# Side-chain edits in a minibinder against a cytokinin riboside 5'-monophosphate phosphoribohydrolase

The target was a cytokinin riboside 5'-monophosphate phosphoribohydrolase from the Bacteroidota/Chlorobiota group, and the binder was a 64-residue helical protein.

Target sequence: MNICVYCGSSPGKNNVIIDQAKAFGRSLAEKNHNLIYGGSSLGIMGAIADAVMVNGGEVIGVIPENLFSKEVAHRGITRLITVKDMHQRKSHMAELADAFVAYPGGFGTMEELFEIITWNQIGILNKPVTIMNIDGYYDPLIEMIDHAVETGFIKPANRKIVQVAETINQCFEFCEQA

Starting binder: SLRELLEEAKKDAAEAHYAYKAEAEKAKNGEDEENGEEKFKYYFEKSVEAFAVFRKLRKLLKAQ

Backbone model:
């Protein structure tokens, strides 16, 4: 299946997250899943893409023309799709994907995650969404989401749009649920 | 065998890619501020070259 991964353009400071990124990329290849991602060579994005390619898998990247230099477009992947802007990048990635995964990252990763959650909430999509909570990285975010449920800003039914995986195997379990 | 030699060359190209990428990342993180951008460009280009060799060998071995 085509799995879209939102993740950081920086490597971060936590070696567990970096090492798990490589393991995740290897597992994508071993399970014959295609990686859909932002097309960058940098940080976690580059680490996952390289690991998929090195382990015999396939990678499709989607990168805006104006970010080619800043994100250092990954020309070594299976296919690199150039789009006009960030809106087209996110739309194209969502069209290609069967499931979505938020791996640890920054504001861009979190923005992409919440957009795809909202698209599922309003019925534009009906595709699995999983947070990979590697080494507790997303614990504060999950706590905030659950607080929003408790205080009445997120309906309990909508909280179920996003699944939280603690392991790579759980992540694939959630993605493969149809 | 030729296949064993090609598999080893593919592995060596992947290892070279990761080694050059690690050096490029060190340069980007400012260990040598005066030459950091020039070192990044050099090592990143080397990493891309090594990855291109890896991809060619992967494609060749897949066609076998």
């Amino acid at each position: 299946m085509n799995i879209c991964v939102y993740c950081g353009s920086s490597p971060g400071k936590n070696n567990v997250i970096i090492d798990q990124a490589k393991a995740f990329g290897r597992s994508l290849a071993e399970k014959n899943h295609n990686l859909i991602y932002g097309g960058s060579s940098l940080g976690i994005m580059g680490a996952i893409a390289d690991a998929v390619m090195v382990n015999g898998g396939e990678v499709i990247g989607v990168i805006p023309e104006n970010l080619f230099s800043k994100e250092v477009a990954h020309r070594g992947i299976t296919r690199l799709i150039t789009v006009k802007d960030m809106h087209q990048r996110k739309s194209h990635m969502a069209e290609l994907a069967d499931a979505f995964v938020a791996y640890p990252g920054g504001f861009g990763t979190m923005e992409e995650l919440f957009e795809i959650i909202t698209w599922n909430q309003i019925g534009i999509l009906n595709k699995p969404v999983t947070i990979m909570n590697i080494d507790g990285y997303y614990d504060p975010l999950i706590e905030m989401i659950d607080h929003a449920v408790e205080t009445g800003f997120i309906k309990p039914a909508n909280r179920k749009i996003v699944q939280v995986a603690e392991t790579i195997n759980q992540c694939f379990e959630f993605c493969e649920q149809a | 065998s030729l296949r064993e030699l090609l598999e080893e060359a593919k592995k060596d190209a992947a290892e070279a890619h990761y080694a050059y990428k690690a050096e490029a990342e060190k340069a980007k993180n400012g260990e040598d501020e005066e030459n950091g951008e020039e070192k990044f460009k050099y090592y990143f280009e080397k990493s891309v070259e090594a990855f291109a060799v890896f991809r060619k060998l992967r494609k060749l071995l897949k066609a076998q």

The site comprised the target's helical surface around D50 to N55, strand residue E58, and loops bearing S41, L42, G56, G57 and V72 to G76. Binder helix 1 lay against D50, V54 and S41, while helix 2 reached from V72 across M53 to E58. All structures and binding outcomes were predicted in silico, and none was measured. Each trial was compared with the baseline, the best design up to that point.

## Trial 1: F51L and R58A

The F51L and R58A variant was predicted to bind less tightly than the baseline. On binder helix 2, F51 had packed against target M53, H74 and G76. R58 had hydrogen-bonded to the backbone of M53, G56 and G57 and formed a salt bridge with target E58. Leucine offers less packing surface and alanine no polar group, so either could have contributed. The variant had no reliable pose.

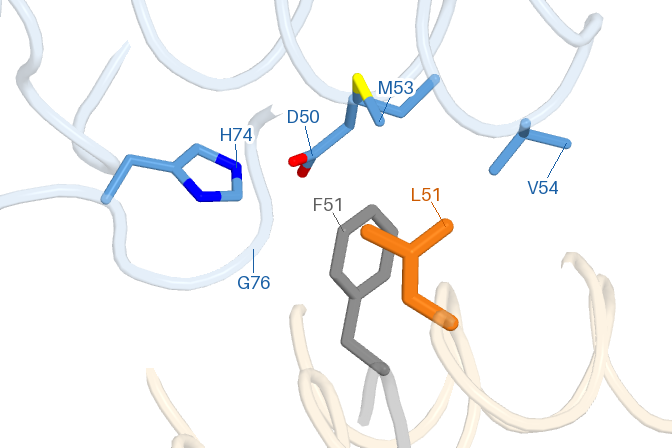
F51L near target M53, H74 and G76, with the old side chain in gray, the new one in orange and target residues in blue. Each close-up shows one of several predicted models, with close polar atoms joined by dashes; the text goes by what most predictions agree on, which may be fewer bonds.

## Trial 2: F51T and R58N

After F51T and R58N, predicted affinity was far lower, and the binding mode was uncertain. Threonine probably could not cover target M53 as the ring had, while asparagine lacks the reach and charge that arginine brought to E58. The two effects could not be separated.

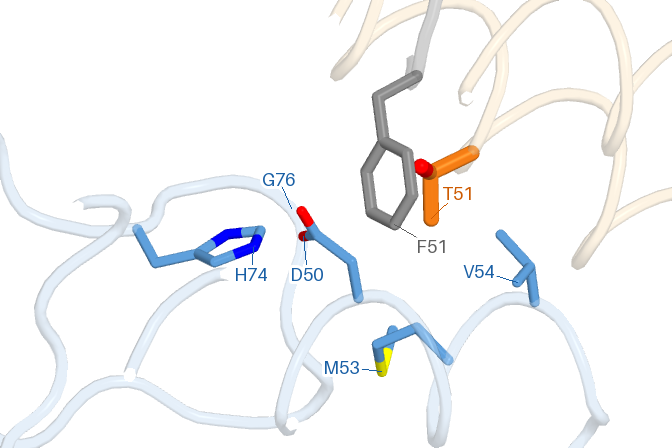
F51T near target M53, H74 and G76.

## Trial 3: R58Y

R58Y made the binder worse in the prediction. No dependable placement emerged, but tyrosine could not have kept the salt bridge to target E58. In this background, a ring apparently did not compensate for arginine's polar contacts.

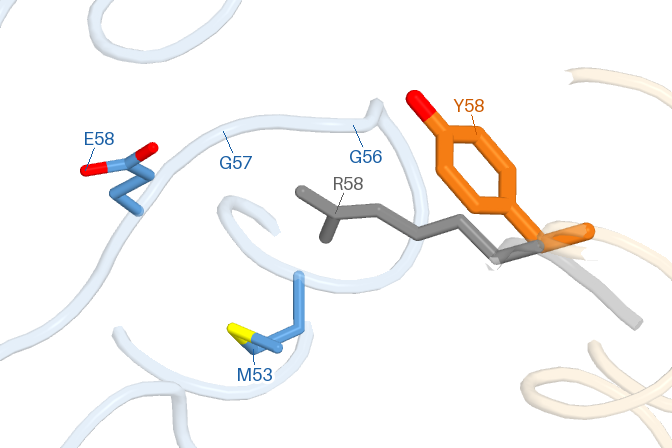
R58Y beside target M53, G56, G57 and E58.

## Trial 4: H17Y

The model suggested that H17Y left affinity about where it was. On helix 1, histidine had hydrogen-bonded to target D50. Tyrosine kept a hydrogen bond and also packed against that residue, but the added contact brought no clear benefit, and the edit was not retained.

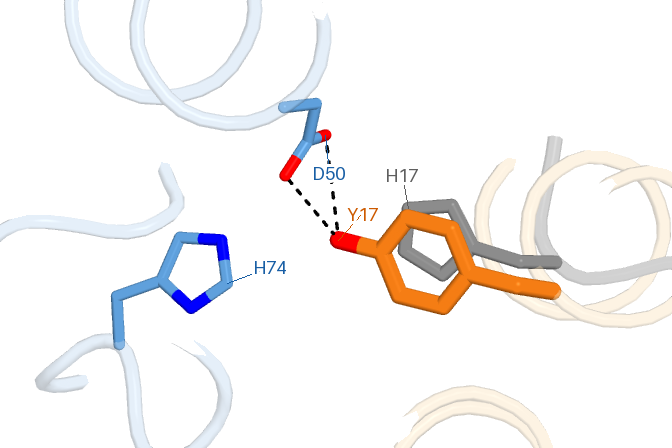
H17Y beside target D50 and H74.

## Trial 5: Y18R and F54V

The predicted effect of Y18R and F54V on binding was strongly negative. Binder Y18 had rested on target D50 and V54, and binder F54 on M53 and V54, so the two rings met the same target helix from different binder helices. Removing both probably stripped away much of its nonpolar cover, although no trustworthy pose was available to show this.

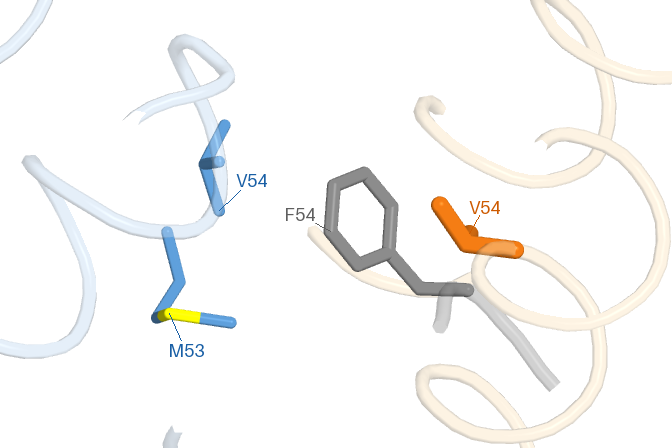
F54V near target M53 and V54, with the variant laid onto the earlier design's pose.

## Trial 6: K21S

For the K21S variant, computed affinity fell sharply, and the complex could not be modelled with confidence. On helix 1, K21 had linked two parts of the site through a salt bridge to target D50 and a hydrogen bond to the S41 backbone. Serine is short and uncharged, so this single edit suggested that the position needed lysine's reach, its charge or both.

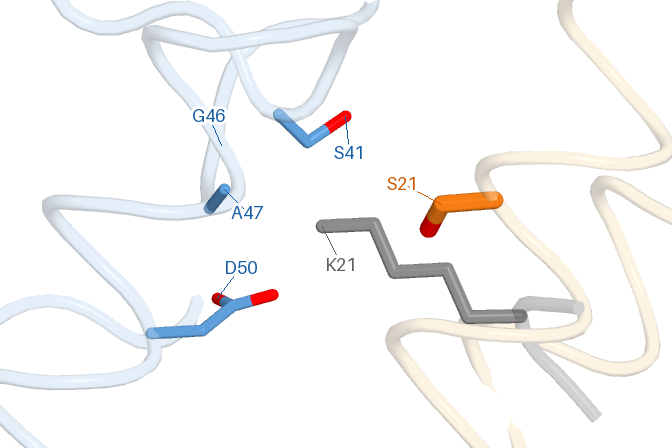
K21S near target S41, G46, A47 and D50.

## Trial 7: R3E and F44Y

The R3E and F44Y variant was expected to bind much less tightly than the baseline. R3E reversed a charge on helix 1 at a position with no stable target contact. F44Y added a hydroxyl to a helix 2 ring that had packed against target S41 and V72. With the pose unresolved, the contacts did not explain the loss.

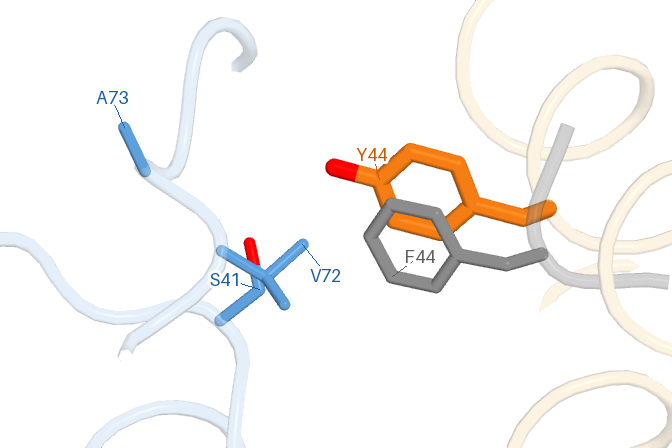
F44Y near target S41, V72 and A73, with the variant laid onto the earlier design's pose.

## Trial 8: H17Y and F51M

After H17Y and F51M, modelled affinity was higher. Binder Y17 packed against target D50 and now hydrogen-bonded to both D50 and H74. M51 kept phenylalanine's contacts with M53 and G76 but not with H74. Elsewhere, binder E45 gained a salt bridge to target R75, while R55 stopped packing on G76 and R58 lost its hydrogen bond to G56.

Since H17Y alone had changed little, the gain presumably needed methionine, whose flexible chain may have left H74 accessible to tyrosine. F51M was not tested alone. Both edits entered the baseline.

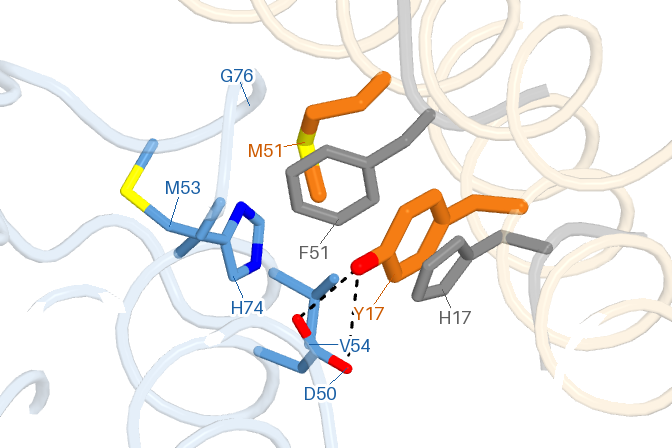
F51M and H17Y among target D50, M53, V54, H74 and G76.

## Trial 9: K62L

K62L made the design a weaker predicted binder. Near the end of helix 2, lysine had formed a salt bridge with target E58, whereas leucine made no lasting contact. Binder R58 also lost its bonds to target M53, G57 and E58, regaining only one to the G56 backbone. Removing the charge seemed to unsettle the neighbouring polar network.

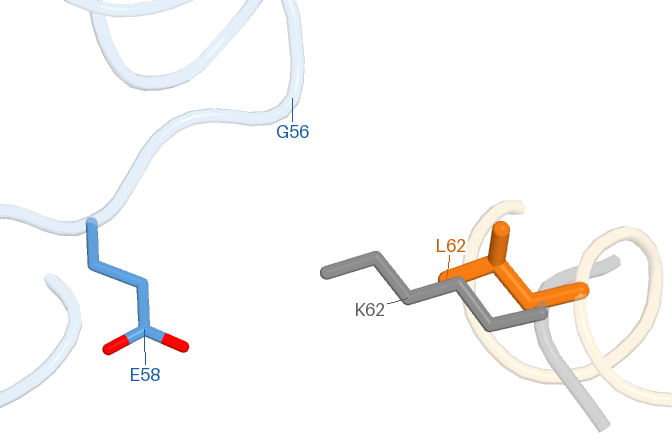
K62L near target G56 and E58.

## Trial 10: F44Y and R58Y

The model suggested that F44Y and R58Y left affinity higher than before. Binder Y44 kept the packing on target V72, extended it to R75, and hydrogen-bonded to the backbone of A73 and R75. Y58 gave up arginine's polar contacts, instead packing on N55 and G56 and bonding to the N55 backbone. Binder R55 released the I77 backbone and took over the bonds to M53, G57 and E58.

That handover may explain why R58Y was tolerated here but not in trial 3. Both edits had appeared in poorer variants of the starting design, so context evidently mattered, and neither could be credited alone. The pair was carried forward.

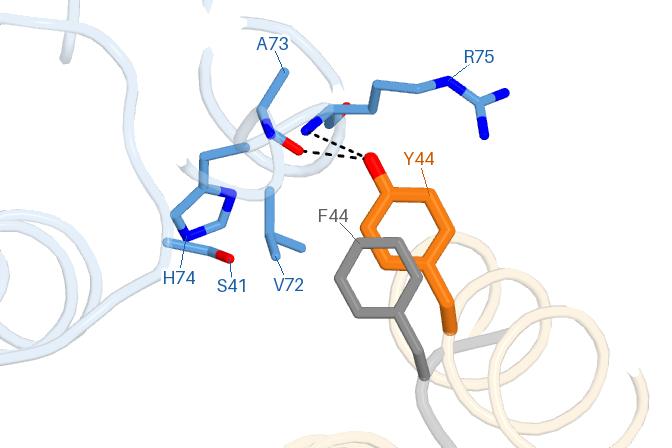
F44Y beside target S41, V72, A73, H74 and R75.

## Trial 11: K21G and R55A

The computed effect of K21G and R55A on binding was severely negative, and no credible pose remained. The edits removed the binder side chains that paired with target D50 and E58 and bonded to the backbone of S41, M53 and G57. Glycine may also have destabilised helix 1. The result agreed with trial 6 but did not isolate the role of R55.

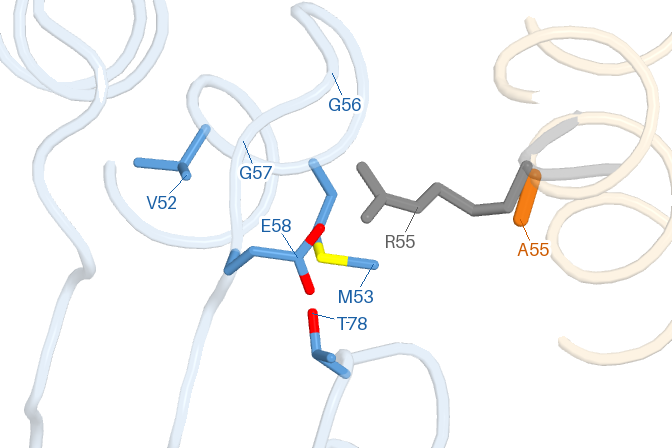
R55A near target M53, G57 and E58, with the variant laid onto the earlier design's pose.

## Trial 12: E25M

For the E25M variant, predicted affinity rose relative to the baseline. On helix 1, glutamate had only grazed target S41. Methionine packed against L42 and V72, and binder K21 gained packing on S41. A flexible nonpolar chain probably suited these hydrophobic loop residues better than a carboxylate, which is costly to bury. The edit was kept.

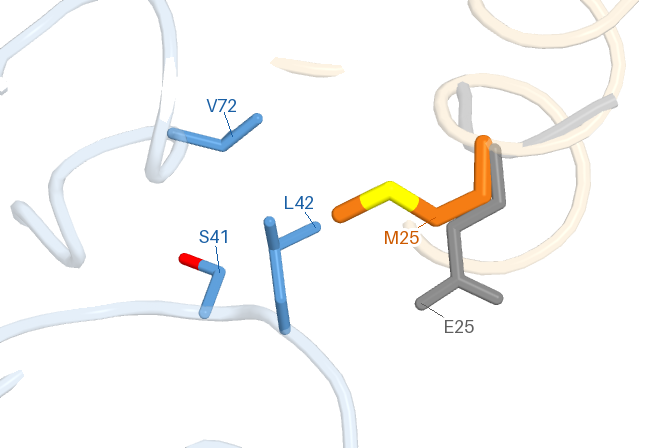
E25M beside target S41, L42 and V72.

## Trial 13: A14V and K28Y

The A14V and K28Y variant was predicted to bind about as well as the baseline. On helix 1, V14 reached target V54, where alanine no longer made steady contact. Y28 kept lysine's packing on V72, added L42 and hydrogen-bonded to the K70 backbone. However, binder M25 lost L42 and V72, and K21 lost its packing on S41. Tyrosine appeared to compete with methionine for one patch, and neither edit was adopted.

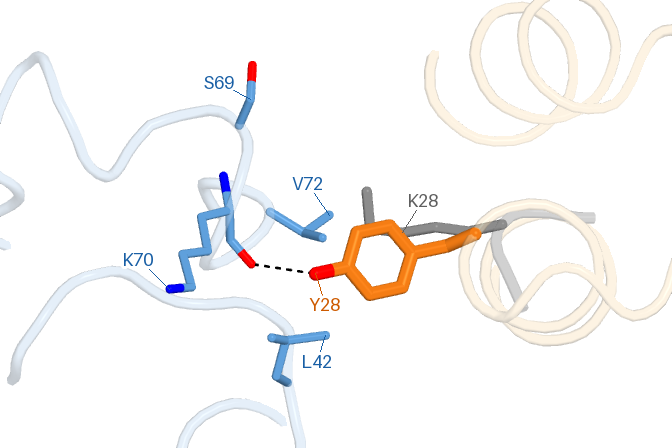
K28Y beside target L42, S69, K70 and V72.

## Trial 14: G36A

After G36A, predicted affinity was much lower, with no convincing docked arrangement. This glycine in binder helix 2 had no persistent target contact, so the interface did not explain the result. The added methyl group may have disturbed the binder's own packing or backbone geometry.

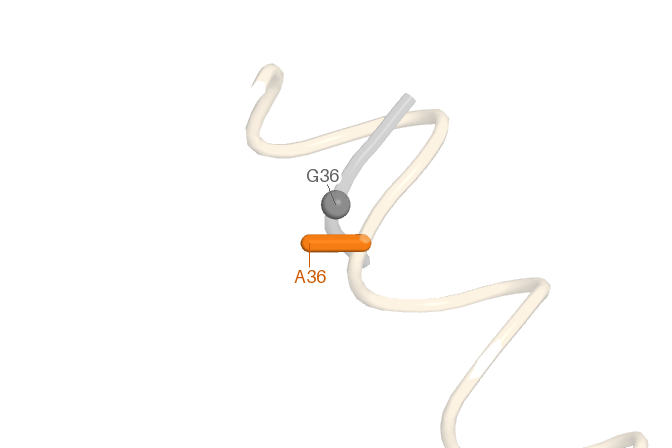
G36A, laid onto the earlier design's pose, with no target residue close enough to be drawn.

## Trial 15: R55M

R55M made the design bind worse in the model. Methionine preserved the packing on target M53 but lost the salt bridge to E58 and the hydrogen bonds to the M53 and G57 backbone. Arginine's charged, hydrogen-donating end therefore seemed to matter beyond its long aliphatic stem.

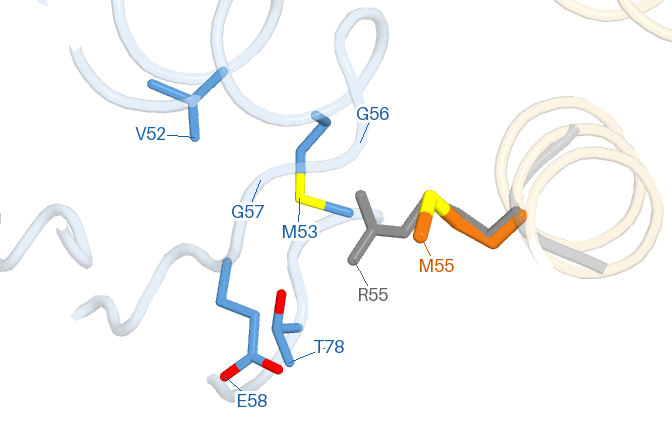
R55M near target M53, G56, G57 and E58.

## Trial 16: K59D

The model suggested that K59D left affinity essentially unchanged. Neither residue engaged the target steadily from this helix 2 position, which probably explained its tolerance of a charge reversal. Binder R55 gained packing on target G56 to no evident advantage, and the baseline stood.

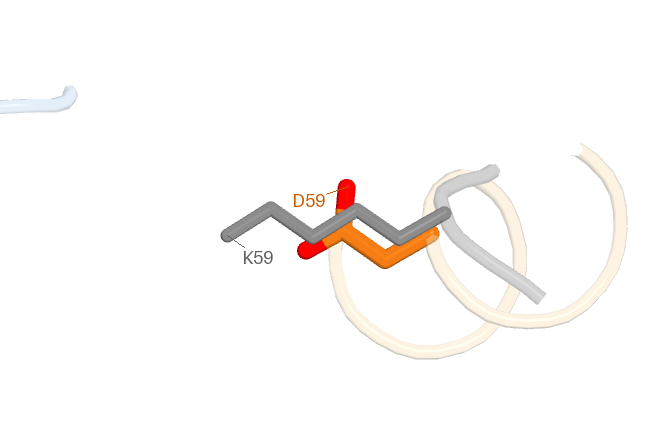
K59D, with no target residue close enough to be drawn.

## The final design and the target's preferences

The best design came from trial 12 and carried H17Y, E25M, F44Y, F51M and R58Y. It was predicted to bind far better than the starting design, through a confidently modelled interface.

Final binder: SLRELLEEAKKDAAEAYYAYKAEAMKAKNGEDEENGEEKFKYYYEKSVEAMAVFRKLYKLLKAQ

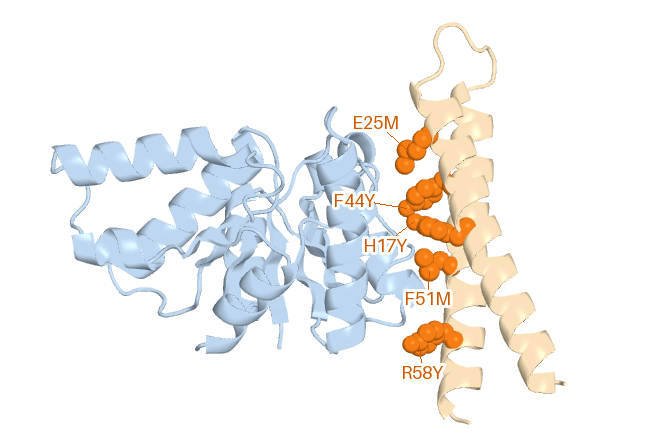
The final complex, with the target in pale blue, the binder in pale orange and side chains that differ from the start as orange spheres.

The predictions favored long, positive side chains where target carboxylates lay near exposed backbone: binder K21 for D50 and S41, and R55 for E58, M53 and G57. They favored nonpolar cover elsewhere, with M25 on target L42 and V72, M51 on M53 and G76, and Y18 and F54 around V54. Tyrosines at binder positions 17, 44 and 58 combined packing with hydrogen bonds, although each was adopted only with a partner edit.

The same predictions argued against shortening K21, neutralising R55, removing both rings at 18 and 54, or shrinking 51 and 58 together. They also favored keeping G36 and, at least alongside R58, K62. Added bulk at 14 and 28 brought no net gain when it came at the expense of existing contacts.